# Side-chain requirements of a minibinder against an Asanoa BON domain

The surface covered by the binder, on a BON domain-containing protein from Asanoa, comprised a proline-rich N-terminal stretch, a helix and neighbouring strands. The 93-residue minibinder met it with two helices and a sheet. All structures and binding effects were computed from modelled interfaces, and none was measured.

Target sequence: MIFPYPPPMPGDPWFRRPSGRGPSSHDDLLALAVMDELSADPHLAGGEILVEVQNRVVILDGVVPSAHTRQVAGDAAWRVEGVFDVANRISVESPRRR

Starting binder: QDSPRLYRMRDAYRRLRRAVRRSGLPRSARALALFAFLRFQLREFRRRRRRARGSPSPYSGGDYSVFLASAGGVIDLFLYDADGRLIFYFRLQ

Folding the sequences together gives this model.
């Protein structure tokens, strides 16, 4: 398959200076669990939802088509074991208008 | 219309998760790939809102390294072991 740029090599500077780490904390594993829950929920098919967790507080970001979808996303995050709070920062995308 | 773009991210995670489960990779490598994808998508979402240029985004965890990049609506994920061997590759379109 043709890549859009040269494939990365182990000696590239990018490998010596990574942008981040893999999941090494309880919060990182919780973020994966929340994303699994969100991805399984058919009511969320119309949304772009991103997950970050800090001190067991789930931070939701993204854009969804309705306030109902935003609420469903928040409820789904609350269902995950170990969540202490949910900060729902998801934007609702307005219909086209002036 | 933003609906196709919005549902693509959810479906992309599901596709990657399925591919990773079928791969035979060790548990830590599977977790790194999924977590790196999660973080990449978060960074890409924030970048698009700022209208900033994208850049490659490597992640390291234990004995593994993950590199994700996007161009032209295609996302490539490369997973390397400690010896620098490519042990998993996945393309999302």
């Amino acid at each position: 398959m043709i890549f859009p740029y040269p494939p990365p090599m182990p000696g590239d500077p990018w490998f010596r200076r990574p942008s981040g780490r893999g999941p090494s904390s309880h919060d990182d594993l919780l973020a994966l669990a929340v994303m699994d829950e969100l991805s399984a929920d058919p009511h969320l098919a119309g949304g772009e939802i991103l997950v970050e967790v800090q001190n067991r507080v789930v931070i939701l970001d993204g854009v969804v088509p309705s306030a109902h979808t935003r609420q469903v996303a928040g409820d789904a995050a609350w269902r995950v074991e170990g969540v202490f709070d949910v900060a729902n920062r998801i934007s609702v995308e307005s219909p086209r208008r002036r | 219309q933003d609906s196709p773009r919005l549902y693509r991210m959810r479906d992309a995670y599901r596709r990657l998760r399925r591919a990773v489960r079928r791969s035979g990779l060790p548990r830590s490598a599977r977790a790194l790939a999924l977590f790196a994808f999660l973080r990449f998508q978060l960074r890409e979402f924030r970048r698009r809102r700022r209208r900033a240029r994208g850049s490659p985004s490597p992640y390291s965890g234990g004995d593994y390294s993950v590199f994700l990049a996007s161009a032209g609506g295609v996302i490539d994920l490369f997973l390397y072991d400690a010896d620098g061997r490519l042990i998993f590759y996945f393309r999302l379109q």

Each variant was made from the incumbent, the best design so far, and compared with it. Residues belong to the binder unless assigned to the target.

## 1. Phe35 to Tyr, Pro58 to Ser, Leu86 to Pro

Phe35, in the second helix, lay against target Gly22, Pro23, Asp28 and Leu32. Pro58, in the first strand, met target Trp14 and Ser19, while loop residue Leu86 had no steady partner. These changes greatly improved the predicted grip and were carried forward. Tyr35 kept its packing and hydrogen-bonded to target Asp28, and Pro86 reached target Phe3. Ser58 added bonds to the target backbone, probably because serine offers the amide hydrogen and hydroxyl that proline lacks.

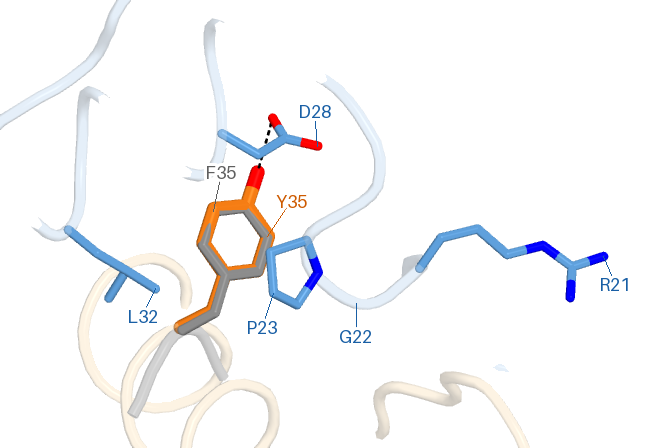
Phe35 to Tyr beside target Pro23, Asp28 and Leu32, with the old side chain gray, the new orange and the target blue. Here and below, any dashes link polar atoms that lie close in one sampled model; the description keeps to bonds found in a majority of the models.

## 2. Ala12 to Asn, Tyr13 to Trp, Ala69 to Arg

In the first helix, Tyr13 touched target Met35 and Ser39 and hydrogen-bonded to target Asp36; neither alanine made steady contact. The variant showed a predicted gain in affinity and became the incumbent. Trp13 preserved the hydrogen bond, Asn12 and Arg69 found no lasting partners, and Arg43 bonded to target Ser19. These contacts did not clearly explain the gain.

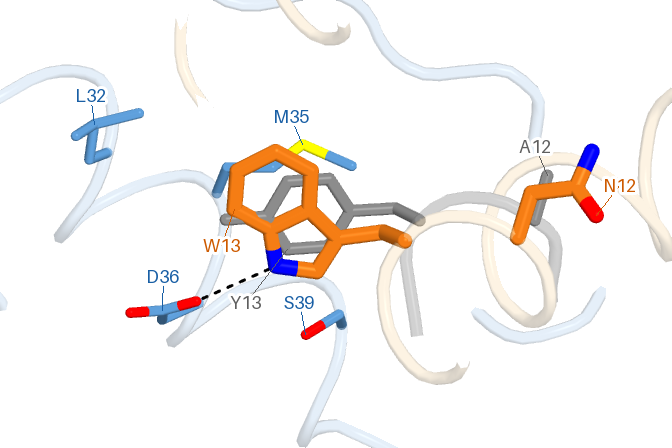
Tyr13 to Trp and Ala12 to Asn, with target Met35, Asp36 and Ser39.

## 3. Arg43 to Trp, Phe45 to Tyr, Arg48 to Tyr

Arg43 bonded to target Ser19, and Arg48 formed a salt bridge with target Glu48. Phe45, in the second helix, covered target Glu48, Leu50 and Asp61 to Val63. Modelling indicated greatly diminished binding. No reliable pose emerged, so the cause remained unclear.

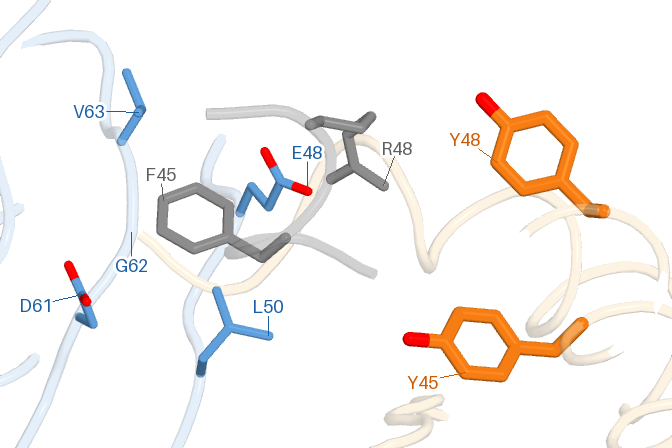
Phe45 to Tyr and Arg48 to Tyr, laid onto the earlier pose near target Glu48, Leu50 and Val63.

## 4. Tyr35 to Phe, Leu42 to Ala, Phe45 to Ala

Tyr35 bonded to target Asp28, while Leu42 and Phe45 shared target Leu50. With these changes, the predicted complex was much weaker. Phe35 lost the hydrogen bond, Ala42 only grazed target Leu50, and Ala45 touched nothing beyond that leucine. The alanines were probably too small to cover the target's strands.

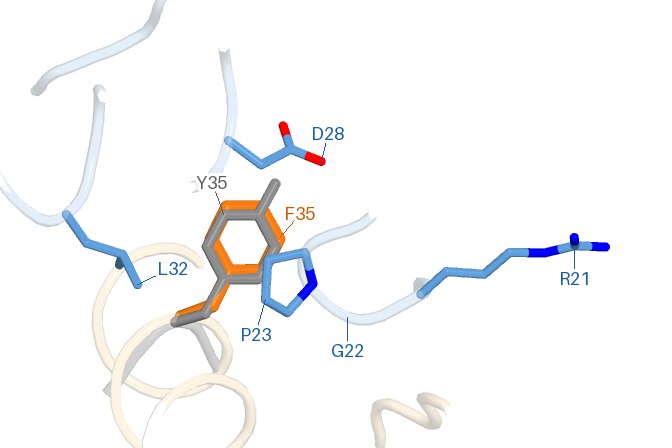
Tyr35 to Phe, with target Pro23, Asp28 and Leu32.

## 5. Tyr35 to Phe, Ser58 to Pro

Tyr35 bonded to target Asp28, and Ser58 to the backbone of target Trp14, Ser19 and Gly20. Restoring the starting residues lowered predicted affinity. Both still packed against the target, Pro58 now on its Phe15 and Pro18, but their hydrogen bonds disappeared. This suggested that the polar pair mattered, without separating their contributions.

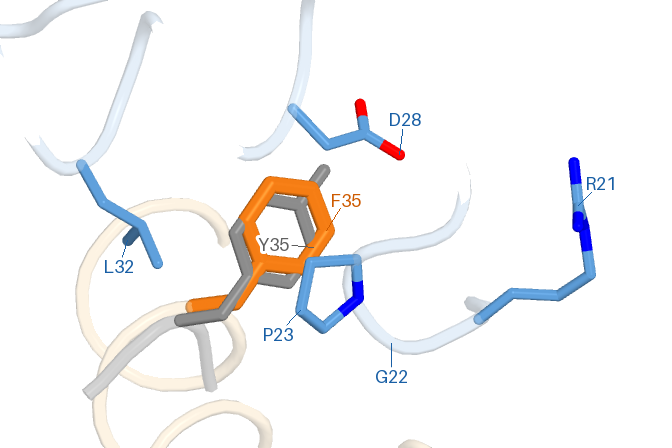
Tyr35 to Phe amid target Arg21, Gly22, Pro23 and Asp28.

## 6. Arg10 to Tyr, Leu32 to Tyr, Pro56 to Ala

Arg10, in the first helix, bonded to the backbone of target Ser39. Leu32 brushed target Gly22 and Pro23, and Pro56 skimmed target Ser19. As a result of the changes, predicted affinity fell sharply. Both tyrosines gained packing, but position 10 lost its hydrogen bond, as did Ser60 with target Gly22. Added aromatic surface apparently could not replace these polar links.

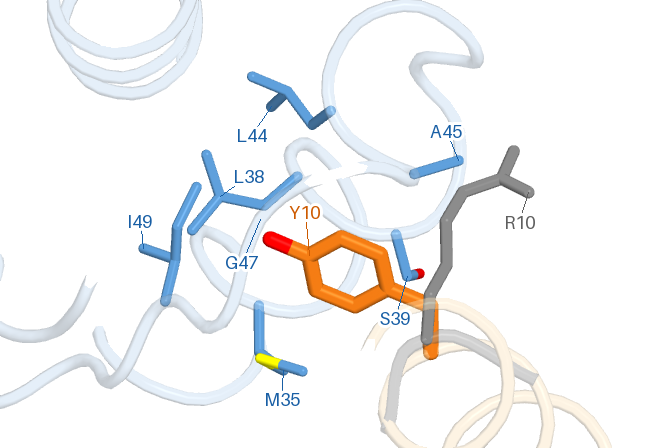
Arg10 to Tyr, with target Met35, Ser39, Leu44 and Ile49.

## 7. Leu42 to Phe, Phe45 to Asn, Phe78 to Met

Leu42 rested on target Leu50 and Glu52, Phe45 spanned the target's strands, and Phe78, in the third strand, touched target Phe3 and Pro7. Grafting these changes onto the incumbent greatly loosened its predicted grip. Met78 kept its partners and Phe42 reached target Val51, but Asn45 retained only target Leu50. Losing the broad ring at 45 was a plausible cause.

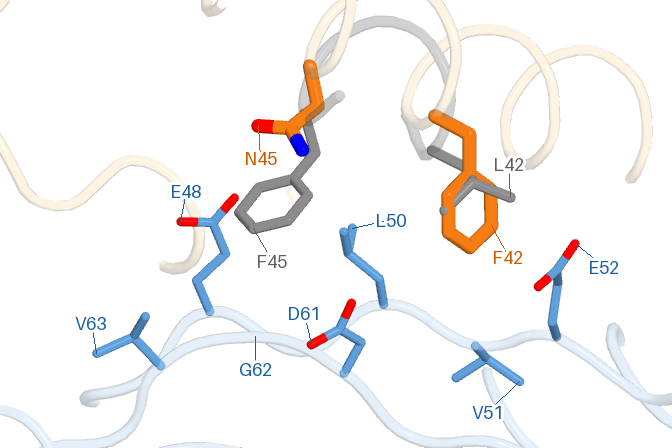
Phe45 to Asn and Leu42 to Phe, with target Leu50, Val51 and Val63.

## 8. Trp13 to Tyr, Leu38 to Asn, Phe45 to Tyr

Trp13 bonded to target Asp36, Leu38 nestled against target Ala31, Leu32 and Met35, and Phe45 covered the target's strands. The variant showed a large predicted loss in affinity. Tyr13 kept the same contacts, but Tyr45 met only target Leu50 and Gly62. Asn38 kept target Met35 and bonded to the backbone of target Val51. Extra polarity probably suited these largely nonpolar patches poorly.

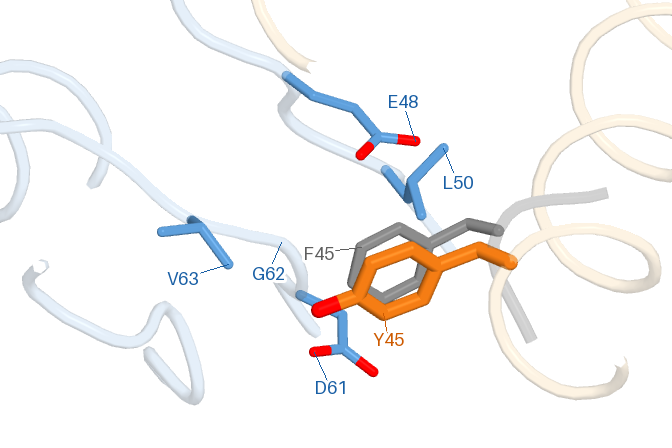
Phe45 to Tyr, with target Leu50, Asp61, Gly62 and Val63.

## 9. Met9 to Ile, Pro56 to Arg

Met9, in the first helix, leaned on target Glu48, and Pro56 scarcely reached target Ser19. Modelling indicated stronger binding, and the variant became the incumbent. Ile9 packed on target Glu48 and Leu50, backbone hydrogen bonds joined Ile9 and Arg10 to that glutamate, and Arg56 made no steady contact. The branched isoleucine may have seated this end of the helix better, although it was not tested alone.

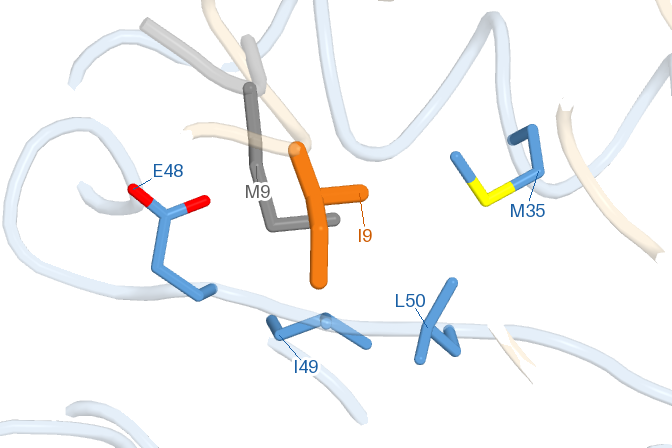
Met9 to Ile, with target Glu48, Ile49 and Leu50.

## 10. Leu42 to Arg, Tyr89 to Phe

Leu42 sat on target Leu50, and Tyr89, in the fourth strand, on target Phe3 and Pro4. Once the changes were introduced, the modelled complex was far weaker. Arg42 formed a salt bridge with target Glu52, but Phe89 lost its partners, and the backbone bonds from Ile9 and Arg10 to target Glu48 vanished. The added charge pairing seemingly could not offset those losses.

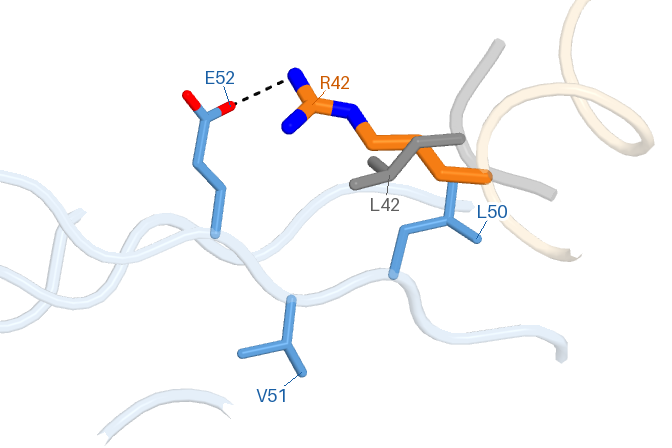
Leu42 to Arg, with target Leu50, Val51 and Glu52.

## 11. Phe45 to Gln, Arg46 to Ser, Gly61 to Glu

Phe45 covered target Leu50 and Asp61 to Val63, Arg46 formed salt bridges with target Glu52 and Asp61, and Gly61 grazed target Gly22. Predicted affinity dropped steeply. Glu61 bonded to the backbone of target Gly22, but Gln45 kept only target Leu50 and Ser46 disengaged. Removing both ring and positive charge probably weakened the hold on the target's acid-flanked leucine.

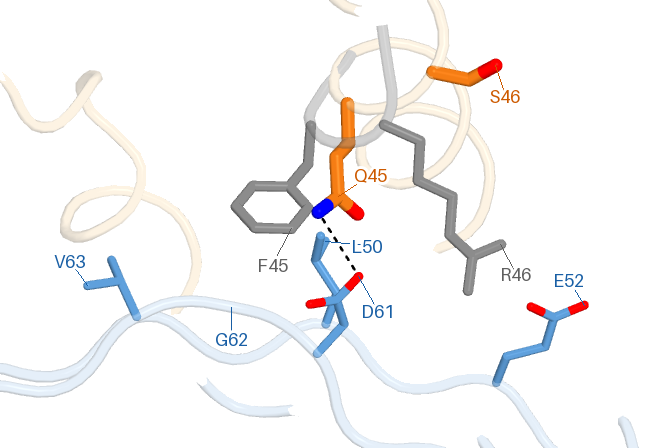
Phe45 to Gln and Arg46 to Ser, with target Leu50, Glu52 and Asp61.

## 12. Leu38 to Phe, Ser58 to Asp

Leu38 touched target Met35 and Leu50, while Ser58 bonded to target Ser19 and Gly20. These changes led to a large decrease in predicted affinity, and no dependable pose was obtained. Crowding at 38 or a charge beside the target backbone might have been responsible.

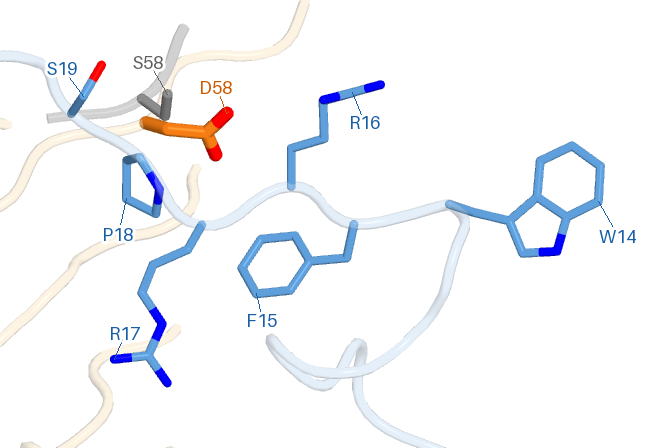
Ser58 to Asp, with target Trp14, Pro18 and Ser19.

## 13. Leu38 to Ile, Arg46 to Leu, Tyr80 to Lys

Leu38 packed on target Met35 and Leu50, and Arg46 paired with target Glu52 and Asp61. Tyr80, in the third strand, bonded to the backbone of target Pro8 and lay against its Trp14 and Phe15. Transferring these changes to the incumbent severely loosened the predicted grip. The pose was too uncertain to assign a cause, though leucine cannot form salt bridges and lysine has no ring to pack.

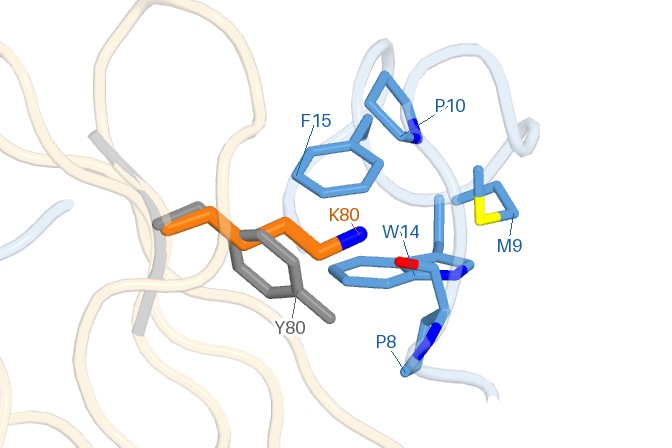
Tyr80 to Lys, laid onto the earlier pose near target Pro8, Trp14 and Phe15.

## 14. Gln1 to Tyr, Arg10 to Trp

Gln1 had no steady partner, whereas Arg10 bonded to the backbone of target Ser39 and Asp41. The variant showed a heavy predicted loss in affinity. Tyr1 stayed free, and Trp10 shifted to target Met35, Leu38 and Ile49, bonding instead to the backbone of target Leu44. As with tyrosine, a ring appeared a poor substitute for arginine's flexible hydrogen-bond donor.

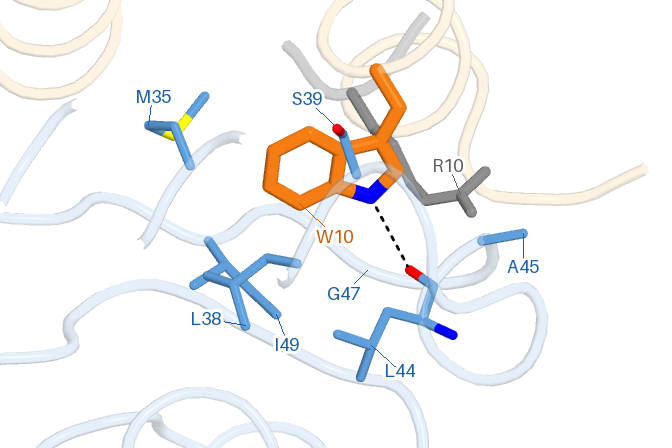
Arg10 to Trp, with target Met35, Ser39, Leu44 and Ile49.

## 15. Leu34 to Tyr, Tyr59 to Phe

Leu34, in the second helix, brushed target Leu32, and Tyr59, in the first strand, rested on target Gly20. Modelling estimated much poorer binding and yielded no trustworthy pose. The modest original contacts did not explain so large an effect.

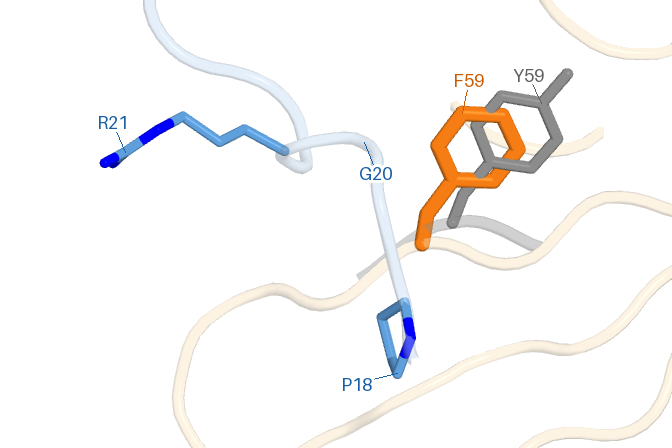
Tyr59 to Phe, with target Pro18, Gly20 and Arg21.

## 16. Tyr7 to Arg, Ile9 to Asn, Ala31 to Leu

Tyr7 skimmed target Glu48, Ile9 held target Glu48 and Leu50, and Ala31 lightly touched target Pro23 and Leu32. With these changes, the predicted complex was much weaker. Arg7 disengaged, Leu31 remained peripheral, and Asn9 only grazed the target, losing its backbone bond. Asparagine was probably too polar to replace isoleucine against target Leu50.

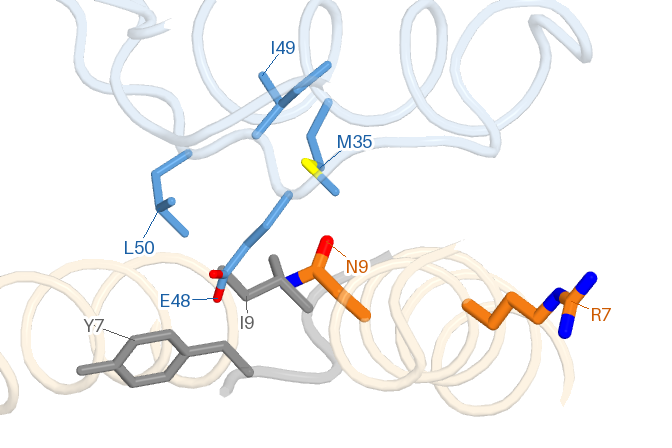
Ile9 to Asn and Tyr7 to Arg, with target Glu48, Ile49 and Leu50.

## What the target favored

Variant 9 was the best overall, with a confidently modelled interface and far stronger predicted binding than the start. It combined the changes from variants 1, 2 and 9.

Final binder: QDSPRLYRIRDNWRRLRRAVRRSGLPRSARALALYAFLRFQLREFRRRRRRARGSRSSYSGGDYSVFLRSAGGVIDLFLYDADGRPIFYFRLQ

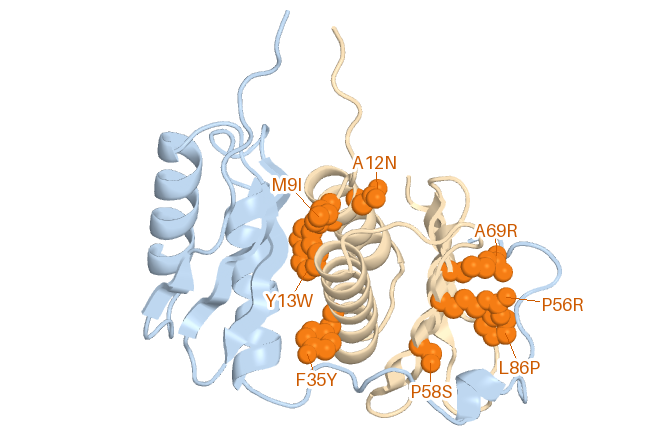
The final complex, with the target pale blue, the binder pale orange and side chains differing from the start as orange spheres.

Because changes came in groups, preferences at single positions remained inferences. The predictions favored nonpolar Ile9, Leu38, Leu42 and Phe45 around target Leu50, with Arg39 and Arg46 meeting the neighbouring acids. Along the target's helix, they favored Arg10 for backbone bonding, and rings able to donate hydrogen bonds: Trp13 to target Asp36 and Tyr35 to target Asp28. The target's N-terminal stretch was best served by small, polar Ser58 and Ser60 along its backbone, with Phe67, Tyr80, Pro86 and Tyr89 against its prolines and aromatic rings.

The predictions disfavored variants that placed rings at 10, polar residues at 9, 38 or 42, or smaller or more polar residues at 45, and those that removed the charge at 46.